# A helical minibinder against a DUF2059 protein

The target was a DUF2059 domain-containing protein, possibly a single domain of it. Its binding site was largely helical, with hydrophobic side chains interspersed among charged and polar ones.

Target sequence: MRDFAEKFTKDYVKTFLIRILPEGTDLSPVEMVLNNGGLNSLITGVEQAFSEKVTLEELQEVEDFFTRESTVRVMELSYGIQEDLNQVLVGMLQELIKAEDQALEGELLEAE

The binder had 69 residues and met the target with two helices.

Starting sequence: MRPVRRVYENAPLLFSLFELFRFFYIFFKVRKNGEDSDEEFEEEVREMKFKEEELMRKFIEELEKLLDQ

A model of the two together, with the target as the first chain:
């Protein structure tokens, strides 16, 4: 559990920082902190949280799930799926605007 | 316009579920391939970031068009 928690914590922090930092930011200071025990308190907390809720066997089952061919295929398609869902939401918002405009037009006609 | 503005203000939250799921995917995939692949991990994360930012930019552009009507 400790080795898993250490890798999970380091990768999570690195991913978070890569996502929010400008492109081309030098990550050498981050790597130094990660490799010199700078997150030991956080790693211990993560280890404790996982140990209280799951077994190593259950974590292996989760790893197996994320590495199956079907999961890999779906994850490679996930950007297209997200784009399609975004367009569905935009379309729903457009329909709400149309319905609101139609209701307003009807009210104006009755006032005349 | 209230629903459009609410979606616009909460777009990062809507994206966060996809981002969390993609983190788990990359984490477990690279873990299975071995830890000596730190450079490979970072490259995958940077590619993921680029794709996520393009999706956000396109989505925000669509919402801004609706707000300008």

All structures and outcomes described here came from a model's predictions, and none from experiment. Each trial made its replacements together in the parent sequence, meaning the best design up to that point.

## The first helix near target Glu63 and Phe66

In trial 1, F18T, R31I and R46I were predicted to impair binding severely. Binder Phe18 had rested against target Gln82, Arg31 had formed a salt bridge with target Glu63, and Arg46 had only grazed the target. Isoleucine could not supply that bridge, and threonine offered less surface than a ring. Either loss may have mattered, but the variant could not be placed reliably, so its contacts were unknown.

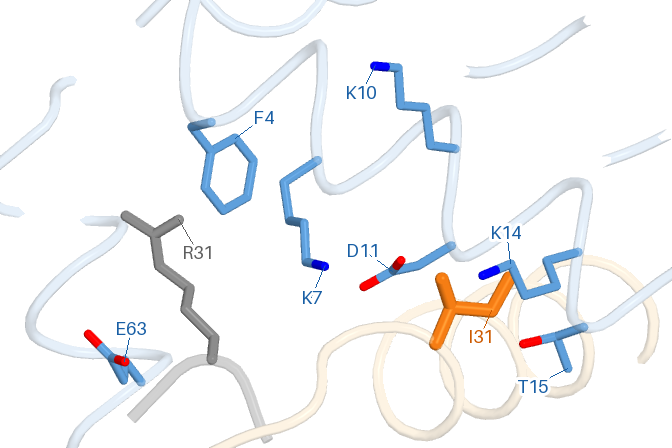
R31I, overlaid on the parent's pose near target Lys7, Asp11 and Glu63, with the old side chain gray, the new one orange and target residues blue. The close-ups each come from a single predicted structure, whose polar contacts are dashed; the text counts only contacts that most of the models share.

Trial 2 combined F21E and K29E and gave a far poorer predicted binder, with no dependable pose. Binder Phe21 had lain against target Phe66, while Lys29 had hardly reached target Thr67. Burying a carboxylate is costly, so putting glutamate beside the target's aromatic ring was a plausible cause, although it was not tested alone.

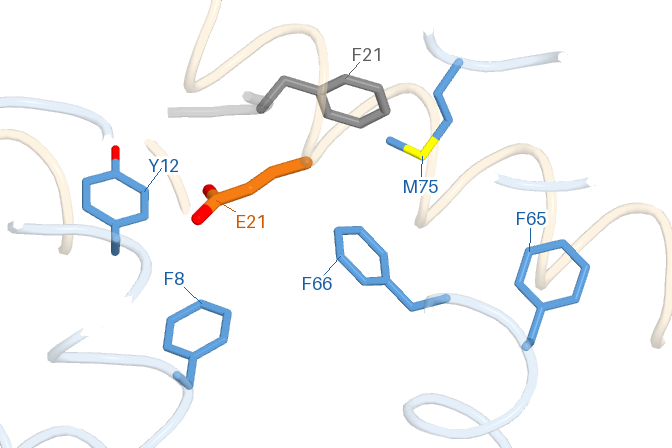
F21E, with target Phe8, Tyr12, Phe65, Phe66 and Met75.

With R22N and F28V in trial 3, predicted affinity fell steeply. Binder Arg22 had hydrogen-bonded to target Ser78 and Gln82 and leaned on Met75 and Tyr79. Binder Phe28 had sat among target Phe4, Val62, Glu63 and Phe66. The new arrangement was uncertain, but both shorter side chains probably lacked the reach for these partners.

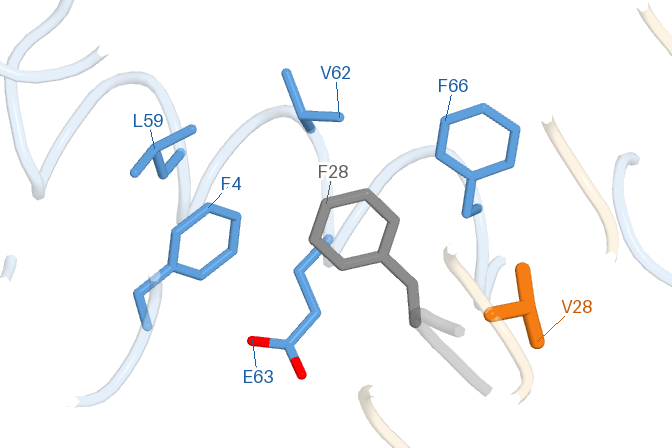
F28V, overlaid on the parent's pose among target Phe4, Val62, Glu63 and Phe66.

## Polar contacts along both helices

Trial 4, E42K with L63V, left predicted binding about the same. Binder Glu42 had formed a salt bridge with target Lys14 while lying near the like-charged target Glu31. Lys42 paired with that glutamate instead and touched target Ile18, apparently an even trade. Binder Leu63 had only brushed target Leu93, and valine made no lasting contact. Neither replacement was kept.

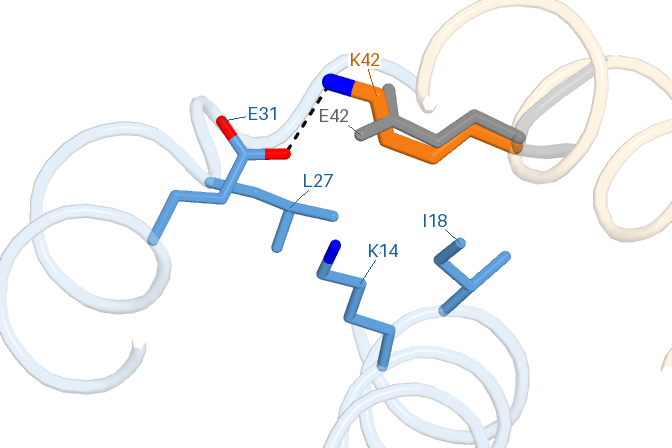
E42K, with target Lys14, Ile18, Leu27 and Glu31.

F18Q, R31Y and E52Q, in trial 5, were computed to be strongly unfavorable. Neutral side chains replaced the binder's salt-bridge partners for target Glu63 and Arg19, and the binder's ring beside target Gln82 became an amide. With three changes and no trustworthy pose, the cost could not be apportioned.

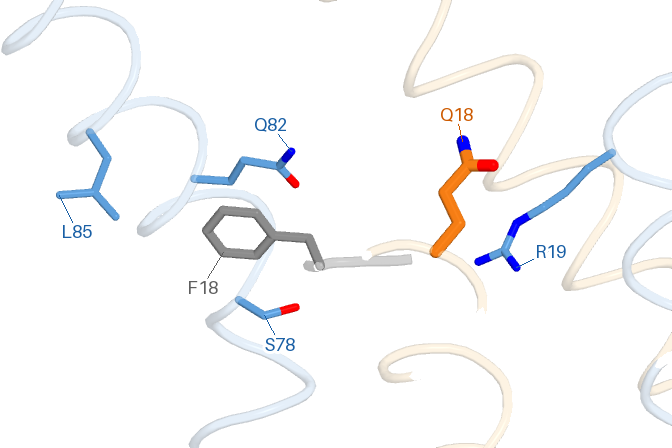
F18Q, overlaid on the parent's pose near target Arg19, Ser78, Gln82 and Leu85.

Trial 6 introduced F18L and K49R, and the result was less likely to bind, by the model. Binder Leu18 still met target Gln82. Binder Arg49 kept lysine's hydrogen bond to the backbone of target Ile18 but lost the one to Leu21. Elsewhere, binder Phe15 left target Gln82, binder Met48 left target Arg19, and binder Arg22 lost its bond to the target's Ser78 backbone. Even these conservative replacements seemed to loosen the surrounding fit.

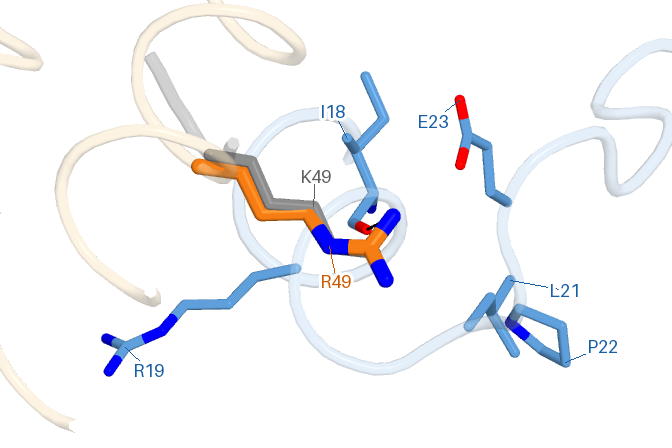
K49R, with target Ile18, Arg19 and Leu21.

## The binder's N-terminus and the target's Leu93 to Ile97

In trial 7, P3A and F28L made a much poorer predicted binder, which the model could not position with confidence. Binder Pro3 had touched target Leu96. Leucine at binder position 28 remained hydrophobic but may have fitted between target Phe4 and Phe66 less well than a flat ring. The loss of proline could also have contributed.

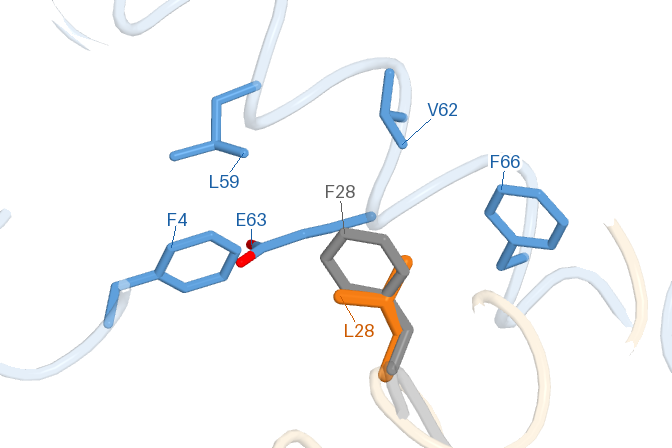
F28L, with target Phe4, Leu59, Val62, Glu63 and Phe66.

Predicted affinity fell in trial 8, with V4N and E19G. Binder Val4 had nestled against target Leu93 and Ile97, whereas the polar asparagine found no steady partner, and binder Pro3 shifted from target Leu96 to Ile97. Binder Gly19 retained a backbone hydrogen bond to target Arg19 but lost glutamate's packing against it. The missing hydrophobic contact and glycine's low helix propensity were both reasonable explanations.

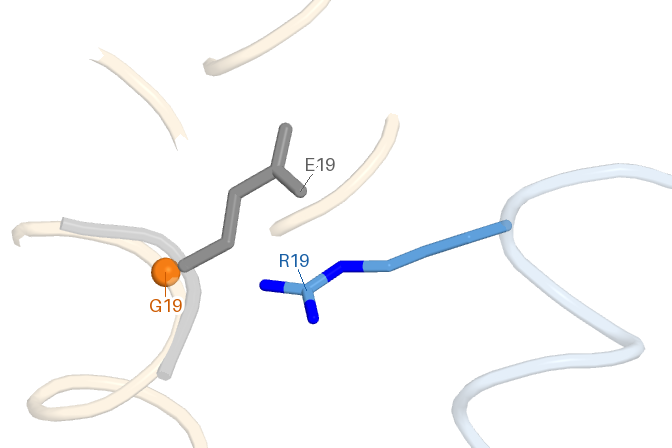
E19G, with target Arg19.

## The middle of the interface

Trial 9 carried R22W, M48E and E62R, which were predicted to impair binding greatly. Binder Trp22 stayed against target Met75 and Tyr79 but made none of arginine's hydrogen bonds to target Ser78 and Gln82. Binder Glu48 gained a salt bridge with target Arg19, and binder Arg62 reached target Gln87 as well as Val90. The lost hydrogen bonds, along with contacts lost elsewhere, may have outweighed these gains.

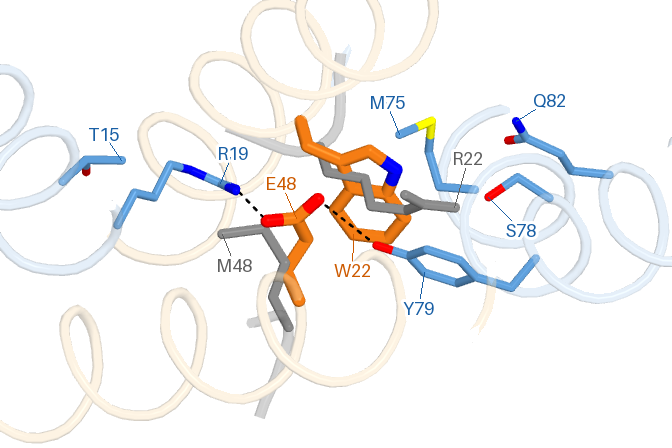
R22W and M48E, with target Arg19, Met75, Ser78, Tyr79 and Gln82.

After F27I and R31V in trial 10, the design was far less likely to bind, by the model, and its placement was unresolved. Binder Phe27 had spanned target Phe4, Lys7, Phe8 and Asp11, a surface that isoleucine probably could not cover. Valine at binder position 31 had no charge to offer target Glu63. Both new residues were also beta-branched, a shape less suited to helices.

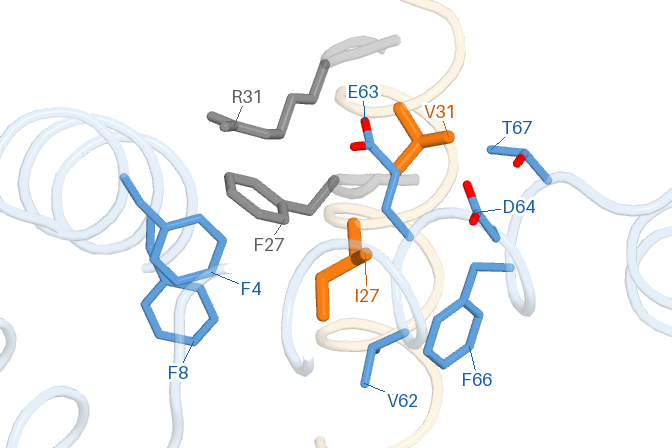
F27I and R31V, overlaid on the parent's pose near target Phe4, Phe8 and Glu63.

Trial 11, Y25W with E52D, was computed to be unfavorable. Binder Trp25 kept tyrosine's contacts with target Val72 and Met75 and added Phe66 and Glu76, while binder Asp52 preserved the salt bridge to target Arg19. Binder Glu19 exchanged its backbone hydrogen bond to that arginine for a salt bridge, and binder Asp38 came near the like-charged target Asp11. The contacts did not clearly explain the decline.

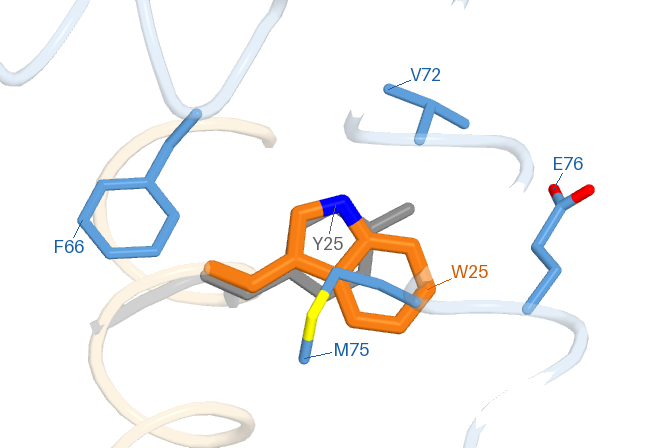
Y25W, with target Phe66, Val72, Met75 and Glu76.

F18D and F28M lowered predicted affinity sharply in trial 12, and no reliable complex emerged. Aspartate put a short, charged side chain where the binder's ring had met target Gln82, and flexible methionine replaced the ring beside target Phe4 and Phe66. Every replacement of binder Phe18 or Phe28 had now accompanied a decline, suggesting a preference for the rings, though neither was changed alone.

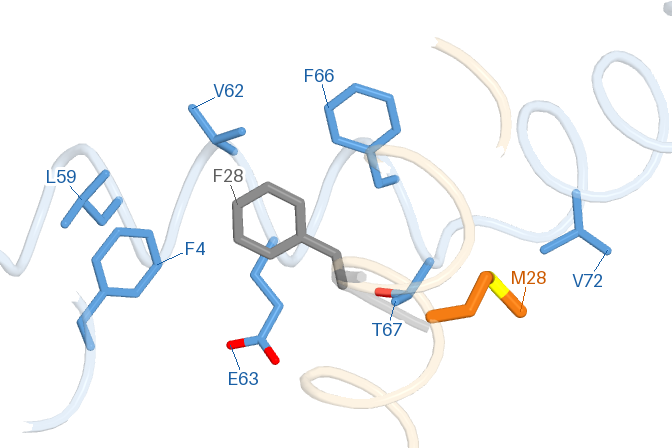
F28M, overlaid on the parent's pose among target Phe4, Val62, Glu63 and Phe66.

## Around the target's N-terminal helix

In trial 13, F41I, K49E and E52Y yielded a far poorer predicted binder. Binder Phe41 had covered target Asp11 and Lys14, Lys49 had hydrogen-bonded to the target backbone at Ile18 and Leu21, and Glu52 had paired with target Arg19. The variant's pose was too uncertain to interpret. Chemically, however, glutamate could not donate lysine's hydrogen bonds and tyrosine could not sustain the salt bridge. The starting design remained the parent sequence.

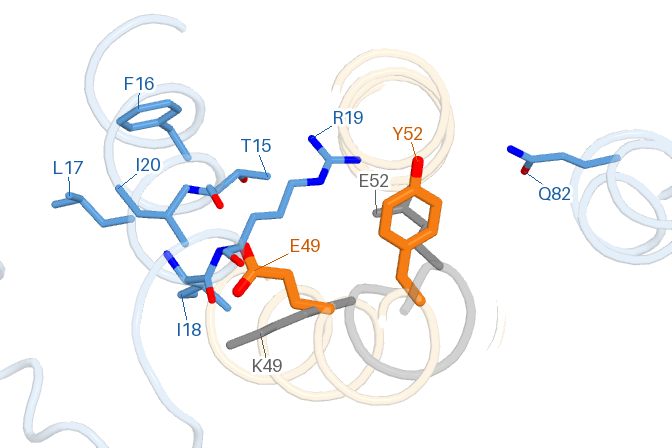
K49E and E52Y, overlaid on the parent's pose near target Thr15, Ile18 and Arg19.

Trial 14 combined R31K, E35S and K58R, which were predicted to improve binding. Binder Lys31 retained the salt bridge with target Glu63 and also lay against target Lys7, while binder Arg58 retained the bridge with target Glu83. In the binder's loop, Glu35 had skimmed target Lys7, and serine made no persistent contact. Binder Met1 reached target Ile97, but it had also done so in variants that did not improve. Keeping both bridges while adjusting side-chain shape may have helped, although no single replacement could be credited. All three entered the parent sequence.

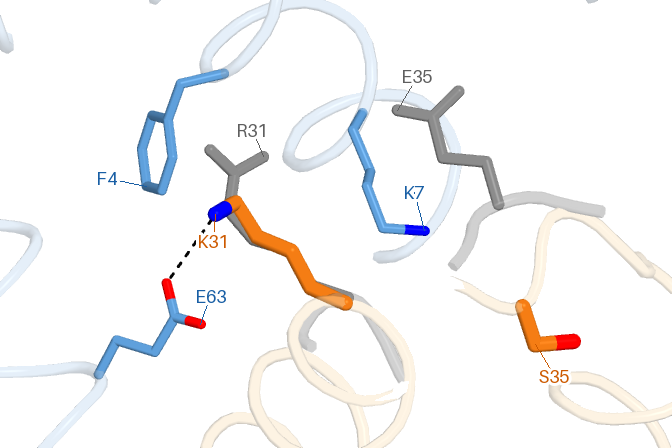
R31K and E35S, with target Phe4, Lys7 and Glu63.

With F23W and V45A in trial 15, predicted affinity rose. Binder Trp23 kept phenylalanine's contacts with target Phe8, Asp11, Tyr12 and Thr15 and added a hydrogen bond to Thr15, something the indole NH allows and a phenyl ring does not. Binder Val45 had touched target Thr15 and Ile18, whereas alanine only grazed Ile18. The smaller residue may have made room for the larger ring, but the two were not tested separately. The gain came even though binder Glu19 lost its contacts with target Arg19. Both replacements were carried forward.

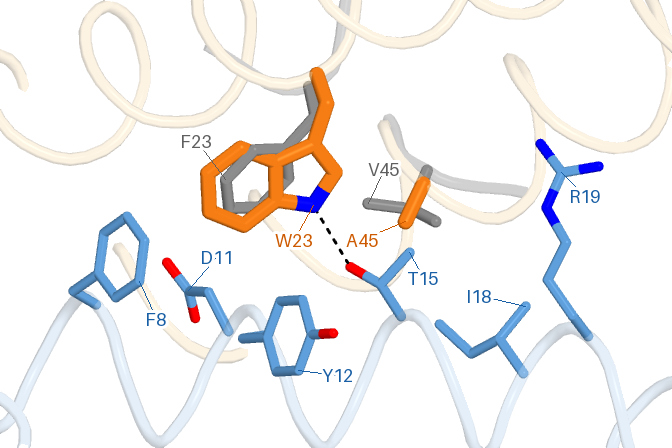
F23W and V45A, with target Phe8, Asp11, Tyr12, Thr15 and Ile18.

Trial 16 added K32H and F41T to this parent sequence and was computed to be highly unfavorable. Binder Lys32 had touched and hydrogen-bonded to target Thr67, and binder Phe41 had rested on target Asp11. Histidine may have lacked lysine's reach, and threonine the ring's breadth, but the model found no convincing pose in which to check this. Both replacements were dropped.

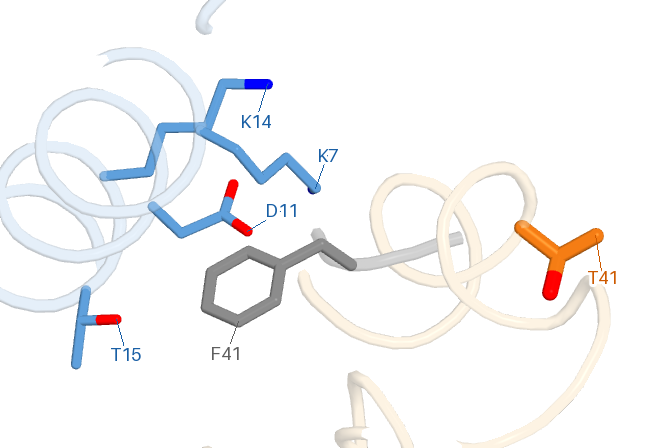
F41T, overlaid on the parent's pose near target Lys7, Asp11, Lys14 and Thr15.

## The interface as a whole

The best design came from trial 15 and carried F23W, R31K, E35S, V45A and K58R. It was a better predicted binder than the start, with a confidently modelled interface.

Final sequence: MRPVRRVYENAPLLFSLFELFRWFYIFFKVKKNGSDSDEEFEEEAREMKFKEEELMRRFIEELEKLLDQ

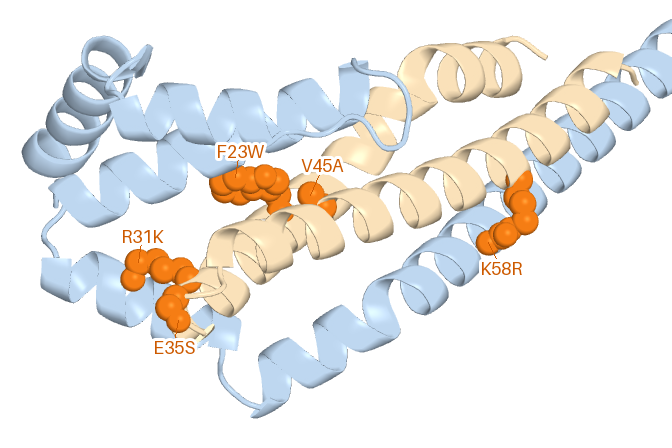
The final complex, with the target pale blue, the binder pale orange and the side chains that differ from the start as orange spheres.

The predictions favored an aromatic face on the binder's first helix. Phe24, Phe27 and Phe28 together covered target Phe4, Phe8 and Phe66, and binder Phe18 lay against target Gln82 and Leu85. At binder position 23 they favored tryptophan, hydrogen-bonded to target Thr15, in combination with a small Ala45. Hydrophobic binder residues Val4, Val7, Phe59 and Leu66 lined the target from Leu89 to Ile97.

Around this core, the favored designs had positive charges at binder positions 31 and 58, facing target Glu63 and Glu83, and glutamate at 52, facing target Arg19. They also kept the binder's long Arg22 and Lys32 as hydrogen-bond donors, and Phe41 and Lys49 against the target's N-terminal helix.

Because replacements always came in groups, these preferences remained inferences. Within that limit, the predictions argued against shrinking the interface rings, putting polar or charged groups on hydrophobic patches, removing the salt bridges to target Glu63 and Arg19, and trading hydrogen bonds for bulk.